Biochemist: The target is a DUF493 domain-containing protein from Flavobacteriaceae: MYLLPARKRIFVENENCMSSESKSEAFYARLREQLEGDTQWPAPYLYKFIVPASNEKIAEIEAIFDRMGAEIQTRDSSKGTYTSVSIKVTMDSPDAVIEKYLQVSEVEGVISL

The starting binder is an antibody Fv: VH: QVQLVQSGAEVKKPGSSVKVSCKASGGTFRYSLISWVRQAPGQGLEWMGWIFPIYGMTNYAQKFQGRVIITADESSNTAYMELNSLKSEDTAVYYCAKLNFIGNFLLYLFGDENTLIWGQGTMVTVSS VL: DIVLTQTPLSLPVSLGDQASISCRSSQSVDEDDGDSGIHWYLQKPGQSPKLLIYKASNRASGVPDRFSGSGSGTDFTLKISRVEAEDLGVYFCSQLDHLLEETFGAGTKLELK

Folding the sequences together gives this model.
């Protein structure tokens, strides 16, 4: 089993005047820098998502990681309202990691952990 | 700079309902998760549920399913927790807590003040 | 569903003592990325809880070096190397799962002898 990169503390900048899009760009820029500094690439990575329990939404996420040798595990909430999706996959670079977060963000109702 | 301010203390009779408000100031409300936790006098903390306002998504602890309703009003940056069919054992301080996001990315407990903020608590007393 | 058992429930100390608080989970809370899902809070009298340690061993911003967390699997420990008056209060461990559902330990009251 590959060891996944440890998630590091990501400081939220106290920039109350920034738009939500500008804050997202700044956040991903900092994440990319931390991923570049923390591990050698290619490397295993663990994605964690929460989605509404829906075969369609799970399939949308699975398709984003198609043909990458990804190991996908799902677990429904006790009421079956939500599904936790964990994806272990070897990623080529920090930019590739971030691109997947951006692609998954297009799935309505997804929460990235 | 970011604050959560909760409504004032309440005294309720058994069988009634209570609705506690939690107003967020500073930071984003739309992309946040508001969690509700209670603490009976001299007791530990008990998670009740959360709401993610942008999608209206709610998740309730099994113990409170059917009695709790958590809502959010984006126009006032306020979350609400309503607990129905009150009993004396519902006497507690009720807290809201806000988990912050950047976009849809949760700033999962990274130890920054800006990632997890607690309200001051609301005492609800249920007595006959 | 996870149960967190804290021991002791009450811990009388003198200022300057070392203190050690245990949290045991009913099942493993380890993540595949090497993190653990146990967090520690301090609640001082009349105040809301405040995060001390996240992911078993990481100090939150502004938390003094005298606090340290350790453990993995089911057994976790919070240590205070030299108790100060401001450290008195109730300590809770918690677990936040992949669906953001939270479980708390019963708490440990750190109090003067």
């Amino acid at each position: 089993m590959y060891l996944l990169p440890a998630r590091k503390r990501i400081f939220v900048e106290n920039e109350n005047c920034m738009s939500s899009e500008s804050k997202s760009e700044a956040f991903y820029a900092r994440l990319r820098e931390q991923l570049e500094g923390d591990t050698q690439w290619p490397a295993p990575y663990l994605y964690k998502f929460i989605v509404p329990a829906s075969n369609e939404k799970i399939a949308e996420i699975e398709a984003i990681f198609d043909r990458m040798g990804a190991e996908i595990q799902t677990r429904d909430s006790s009421k079956g309202t939500y599904t936790s999706v964990s994806i272990k996959v070897t990623m080529d670079s920090p930019d590739a990691v971030i691109e997947k977060y951006l692609q998954v963000s297009e799935v309505e109702g997804v929460i990235s952990l | 700079q970011v604050q959560l301010v909760q409504s004032g203390a309440e005294v309720k009779k058994p069988g009634s309902s209570v609705k506690v408000s939690c107003k967020a100031s500073g930071g984003t409300f739309r992309y946040s998760l508001i969690s509700w936790v209670r603490q009976a006098p001299g007791q530990g903390l008990e998670w009740m549920g959360w709401i993610f306002p942008i999608y209206g998504m709610t998740n309730y602890a099994q113990k409170f399913q059917g009695r709790v309703i958590i809502t959010a009003d984006e126009s006032s940056n306020t979350a609400y927790m309503e607990l129905n069919s009150l009993k004396s054992e519902d006497t507690a301080v009720y807290y809201c807590a806000k988990l912050n996001f950047i976009g849809n990315f949760l700033l999962y407990l990274f130890g920054d003040e800006n990632t997890l903020i607690w309200g001051q608590g609301t005492m609800v007393t249920v007595s006959s | 569903d996870i149960v967190l058992t804290q021991t002791p429930l009450s811990l009388p100390v003198s200022l300057g003592d070392q203190a050690s608080i245990s949290c045991r989970s009913s099942q493993s809370v380890d993540e595949d990325d090497g993190d653990s899902g146990i967090h520690w809070y301090l609640q001082k009298p009349g105040q809301s809880p405040k995060l001390l340690i996240y992911k078993a061993s990481n100090r939150a911003s502004g938390v003094p070096d005298r606090f340290s967390g350790s453990g993995s699997g089911t057994d976790f420990t919070l240590k205070i190397s030299r108790v100060e008056a401001e450290d008195l209060g109730v300590y809770f461990c918690s677990q936040l799962d992949h669906l953001l559902e939270e479980t708390f330990g019963a708490g440990t009251k750190l109090e003067l002898k």

How does it sit?

Structural biologist: The structures, and every verdict on binding, are computed rather than measured. Numbering runs sequentially along each chain; binder residues carry VH or VL, and all others are the target's.

In CDR-H3, VH Asn104 and VH Leu106 hydrogen-bond backbone to backbone with Ser112, while VH Ile102, VH Phe105 and VH Leu107 gather around Phe27. CDR-H2 rests against Tyr82, CDR-L3 covers Ile50, and acidic CDR-L1 residues pair with Lys48 and Lys88.

Biochemist: Take valine in place of VH Ile102 and tyrosines in place of VH Phe105 and VH Leu107, all Phe27 contacts, plus isoleucine in place of VL Leu100, which touches Ile50 and Leu113. Where does that design stand?

Structural biologist: Far behind the start in predicted binding. No reliable pose emerges, so contacts cannot explain the loss.

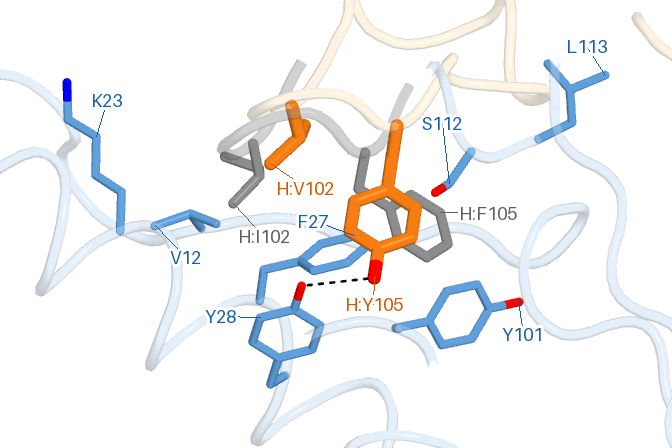
Tyrosine at VH 105 and valine at VH 102 near Phe27 and Tyr101, with old side chains gray, new ones orange and target residues blue. Here and below, any dashes link polar atoms that lie close in one sampled model; the text follows the consensus of the predictions, so the two can differ.

Biochemist: Does binding survive alanine in place of VL Asp35, which has no stable target contact?

Structural biologist: Yes, it is predicted to stay about the same. Alanine makes no lasting contact either, suggesting this side chain matters little. The start remains the current lead.

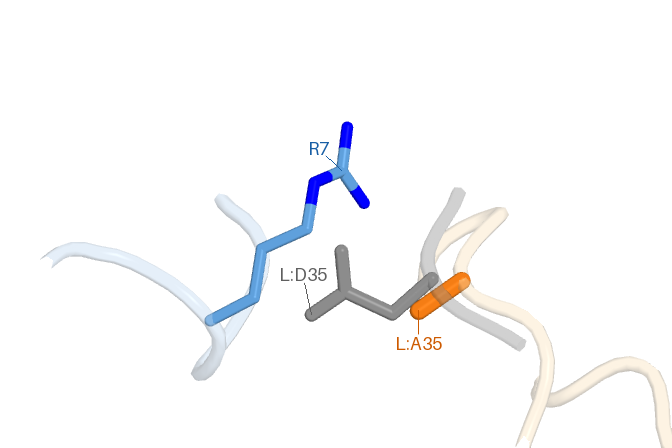
Alanine in place of VL Asp35, shown with Arg7.

Biochemist: VL Leu99 lies against Ile50, Ser77, Tyr82 and Ser84. Is serine in its place worthwhile?

Structural biologist: Probably not; binding is predicted to fall. Serine keeps only Ser77, and is likely too small and polar to cover this partly hydrophobic patch.

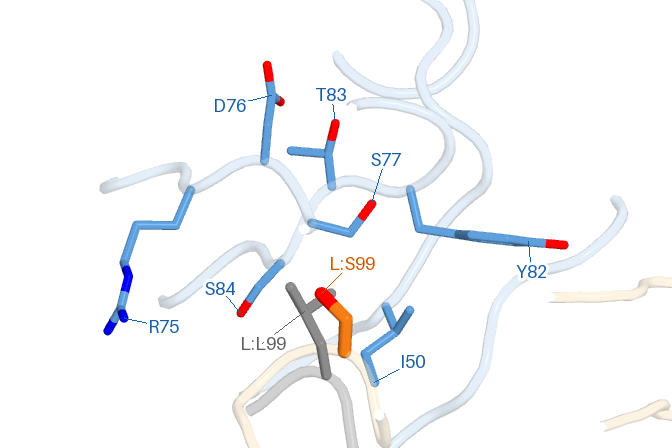
Serine in place of VL Leu99, with Ile50, Ser77, Tyr82 and Ser84.

Biochemist: VH Asp112 touches Phe11, and the framework's VL Tyr54 grazes Arg9. Is the binder stronger with glutamine and serine in their respective places?

Structural biologist: No, it is modelled as about equivalent. Glutamine hydrogen-bonds to the Val12 backbone and serine has no steady partner, perhaps an even trade of minor contacts. Neither swap is kept.

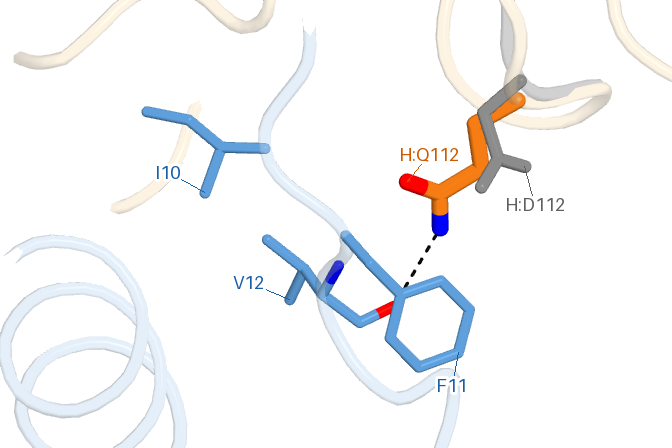
Glutamine in place of VH Asp112, with Ile10, Phe11 and Val12.

Biochemist: Would arginine in place of VH Phe110, a CDR-H3 residue resting on Lys8 and Arg9, strengthen the grip?

Structural biologist: Yes, predicted binding strengthens, making this the current lead. The pose shifts, and arginine hydrogen-bonds to the backbone of Leu113. That residue ends the target chain, so a positive hydrogen-bond donor plausibly suits it.

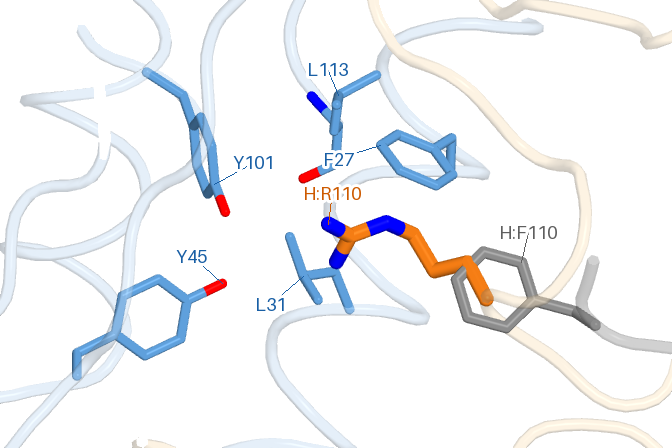
Arginine in place of VH Phe110 near Phe27, Tyr101 and Leu113, with the old binder overlaid on the new pose.

Biochemist: Now put valine in place of VH Ile102 and phenylalanine in place of VH Leu107, both on Phe27. Add glutamate in place of VH Leu106 and valine in place of VH Arg110, which bond to Ser112 and Leu113 respectively. Where does this stand?

Structural biologist: Far behind the current lead, as computed. The binder moves, both bonds disappear, and the new residues at most brush the target. Losing those anchors may be the cause, though no swap is isolated.

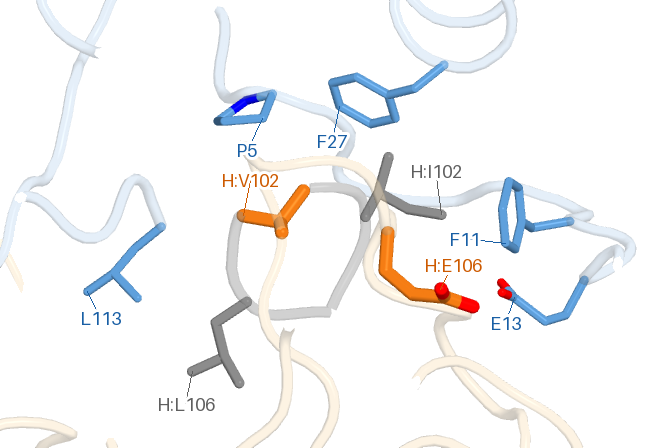
Valine at VH 102 and glutamate at VH 106, with Phe27 and Leu113, the old binder overlaid on the new pose.

Biochemist: VH Asn104 bonds to the backbones of Val110 and Ser112. Put aspartate there, isoleucine in place of VH Leu107 on Phe27, and phenylalanines in place of VH Trp50 on Tyr82 and VH Tyr31, which lacks a steady contact. Does binding survive intact?

Structural biologist: No, it is predicted to weaken sharply. Aspartate holds Ser112 but loses Val110, isoleucine leaves Phe27, and the phenylalanines change little locally. The pose shifts; one possible contributor is that aspartate's side chain cannot donate a hydrogen bond as asparagine's can.

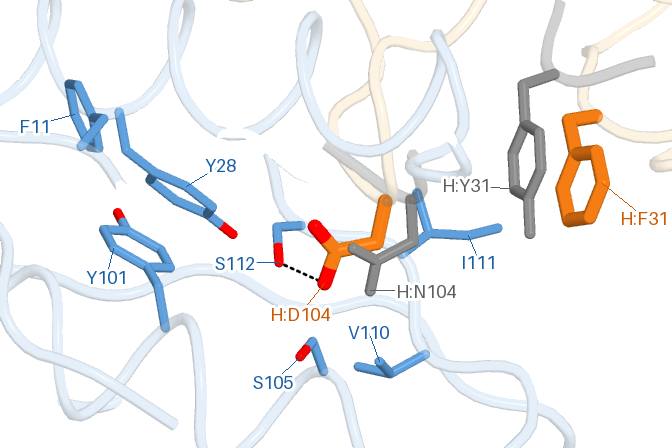
Aspartate at VH 104 and phenylalanine at VH 31, with Ser105, Val110 and Ser112.

Biochemist: What about glycine in place of that same VH Asn104, with tyrosine in place of VL Leu99, now on Ile50, Ser77 and Ser84? Worth it?

Structural biologist: Probably not; weaker binding is expected. In a shifted pose, glycine has no stable contact and tyrosine lies on Leu113 instead. The ring may fit leucine's spot poorly, but either swap could be responsible.

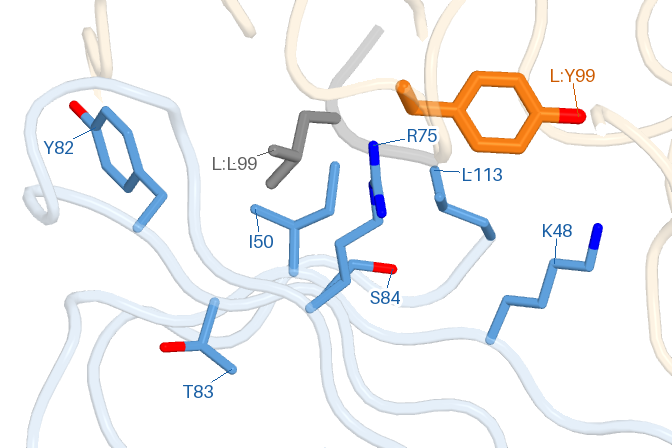
Tyrosine in place of VL Leu99, with Ile50, Ser84 and Leu113.

Biochemist: Pair that glycine instead with leucine in place of VH Met57, which touches Tyr82. Is that a stronger binder?

Structural biologist: No, it is predicted to be much weaker. Leucine keeps Tyr82 and adds Pro52, but the binder moves and glycine merely skims Leu113. Losing its backbone pairing with Ser112 probably contributes.

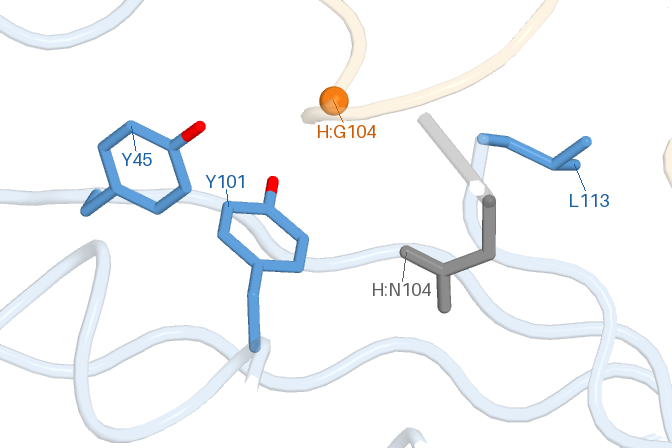
Glycine in place of VH Asn104, with Tyr45, Tyr101 and Leu113, the old binder overlaid on the new pose.

Biochemist: Would the grip tighten with leucine in place of VH Asn104 and phenylalanine in place of VH Tyr55, which meets Gly109?

Structural biologist: No, the modelled grip weakens. The pose changes and phenylalanine adds Ile111, but leucine only grazes Ser112. The extra packing apparently fails to repay the lost hydrogen bonds.

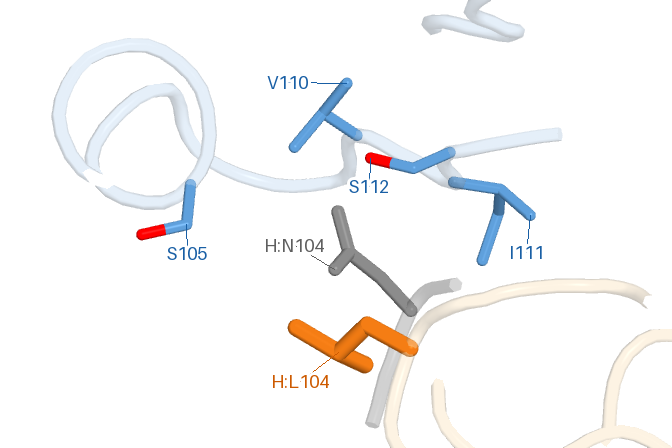
Leucine in place of VH Asn104, with Val110, Ile111 and Ser112.

Biochemist: Consider asparagine in place of VH Gly103 and glutamate in place of VH Asp112, neither now in steady contact. Add isoleucine in place of VH Phe105, on Phe27, Tyr28, Tyr101 and Ser112, and aspartate in place of VL His98, on Lys48 and Ser86. Where does this design stand?

Structural biologist: Ahead in predicted binding, so it becomes the current lead. The binder resettles, with isoleucine keeping phenylalanine's partners. Asparagine hydrogen-bonds to Ser24, glutamate touches Phe27 and forms a salt bridge with Arg30, and aspartate pairs with Arg75 while bonding to Ser84. Matching acids to arginines likely helps, though the credit belongs to the set.

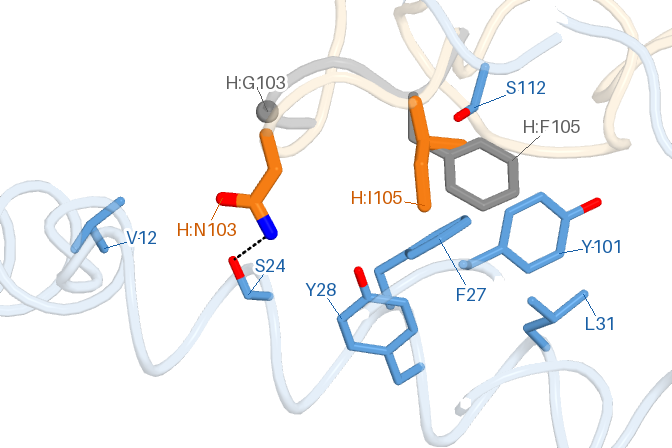
Isoleucine at VH 105 and asparagine at VH 103, with Ser24, Phe27, Tyr28 and Tyr101.

Biochemist: Does binding survive glutamate in place of that new VL Asp98, plus phenylalanine in place of VH Asn104, now touching Ser105, Val110 and Ser112?

Structural biologist: Not intact; it is computed to weaken. Glutamate retains Arg75 but loses Ser84. Phenylalanine keeps Ser105 and the backbone pairing with Ser112, but makes no side-chain hydrogen bonds. Both may be too large for a close fit.

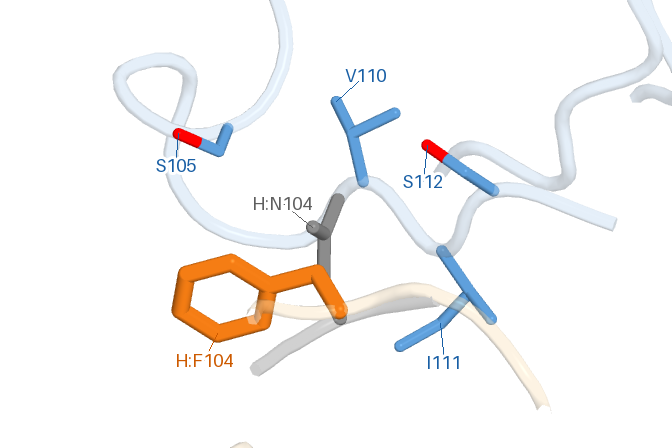
Phenylalanine in place of VH Asn104, with Ser105, Val110 and Ser112.

Biochemist: VH Arg110 now leans on Phe27 as well as bonding to Leu113. Is proline in its place worthwhile?

Structural biologist: Probably not; predicted binding drops. Proline touches Gln34 and its backbone bonds to Arg30, but both earlier contacts go, presumably because it lacks arginine's reach and donor groups.

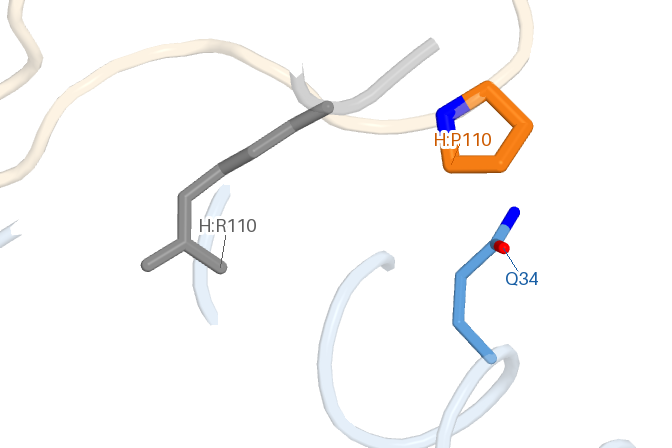
Proline in place of VH Arg110 near Gln34, with the old binder overlaid on the new pose.

Biochemist: Is the binder stronger with leucine in place of VH Phe101, on Ile111, and glycine in place of VH Asn104, still bonded to Val110 and Ser112?

Structural biologist: Yes, it is predicted to be stronger, and both swaps stay. Glycine preserves the backbone bond to Ser112, leucine only brushes Ile111, and VH Trp50 gains contact with Ile111. These contacts don't clearly explain the gain. The earlier glycine designs lose that backbone bond, so glycine's effect seems to depend on the surrounding swaps.

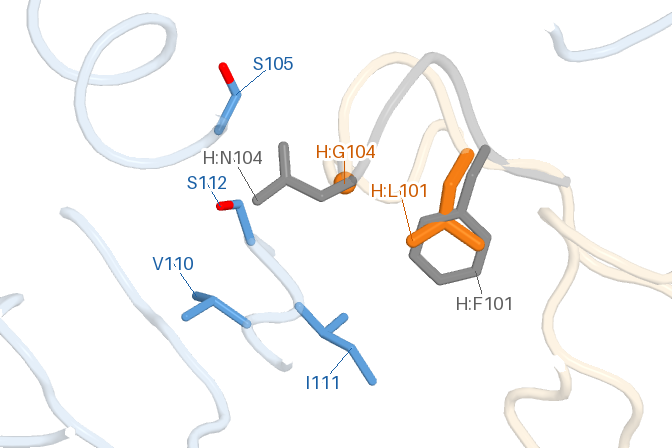
Glycine at VH 104 and leucine at VH 101, with Val110, Ile111 and Ser112.

Biochemist: Which design is best overall?

Structural biologist: That one, with a confidently modelled interface and predicted binding far above the start. It carries VH Leu101, VH Asn103, VH Gly104, VH Ile105, VH Arg110, VH Glu112 and VL Asp98: VH: QVQLVQSGAEVKKPGSSVKVSCKASGGTFRYSLISWVRQAPGQGLEWMGWIFPIYGMTNYAQKFQGRVIITADESSNTAYMELNSLKSEDTAVYYCAKLNLINGILLYLRGEENTLIWGQGTMVTVSS VL: DIVLTQTPLSLPVSLGDQASISCRSSQSVDEDDGDSGIHWYLQKPGQSPKLLIYKASNRASGVPDRFSGSGSGTDFTLKISRVEAEDLGVYFCSQLDDLLEETFGAGTKLELK

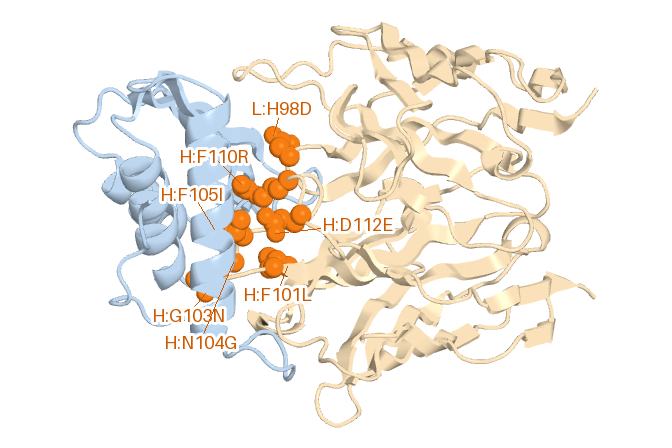
The final complex, with the target pale blue, the binder pale orange and side chains that differ from the start as orange spheres.

Biochemist: So what does this target want?

Structural biologist: The predictions favor a CDR-H3 whose backbone pairs with Ser112 at VH 104 and VH 106, with aliphatic side chains at VH 102, VH 105 and VH 107 around Phe27. They favor arginine at VH 110 reaching Leu113 and leucine at VL 99 covering Ile50, the choices supported by single swaps. Acids complete the interface: VH Glu112 against Arg30, VL Asp98 against Arg75 and VL Glu31 against Lys48.

They argue against serine at VL 99, proline at VH 110, and combinations that break the Ser112 pairing or pull the loop off Phe27. At VH 104, asparagine or, in a suitable setting, glycine is preferred; designs with bulky or acidic residues there fall behind, though always alongside other swaps.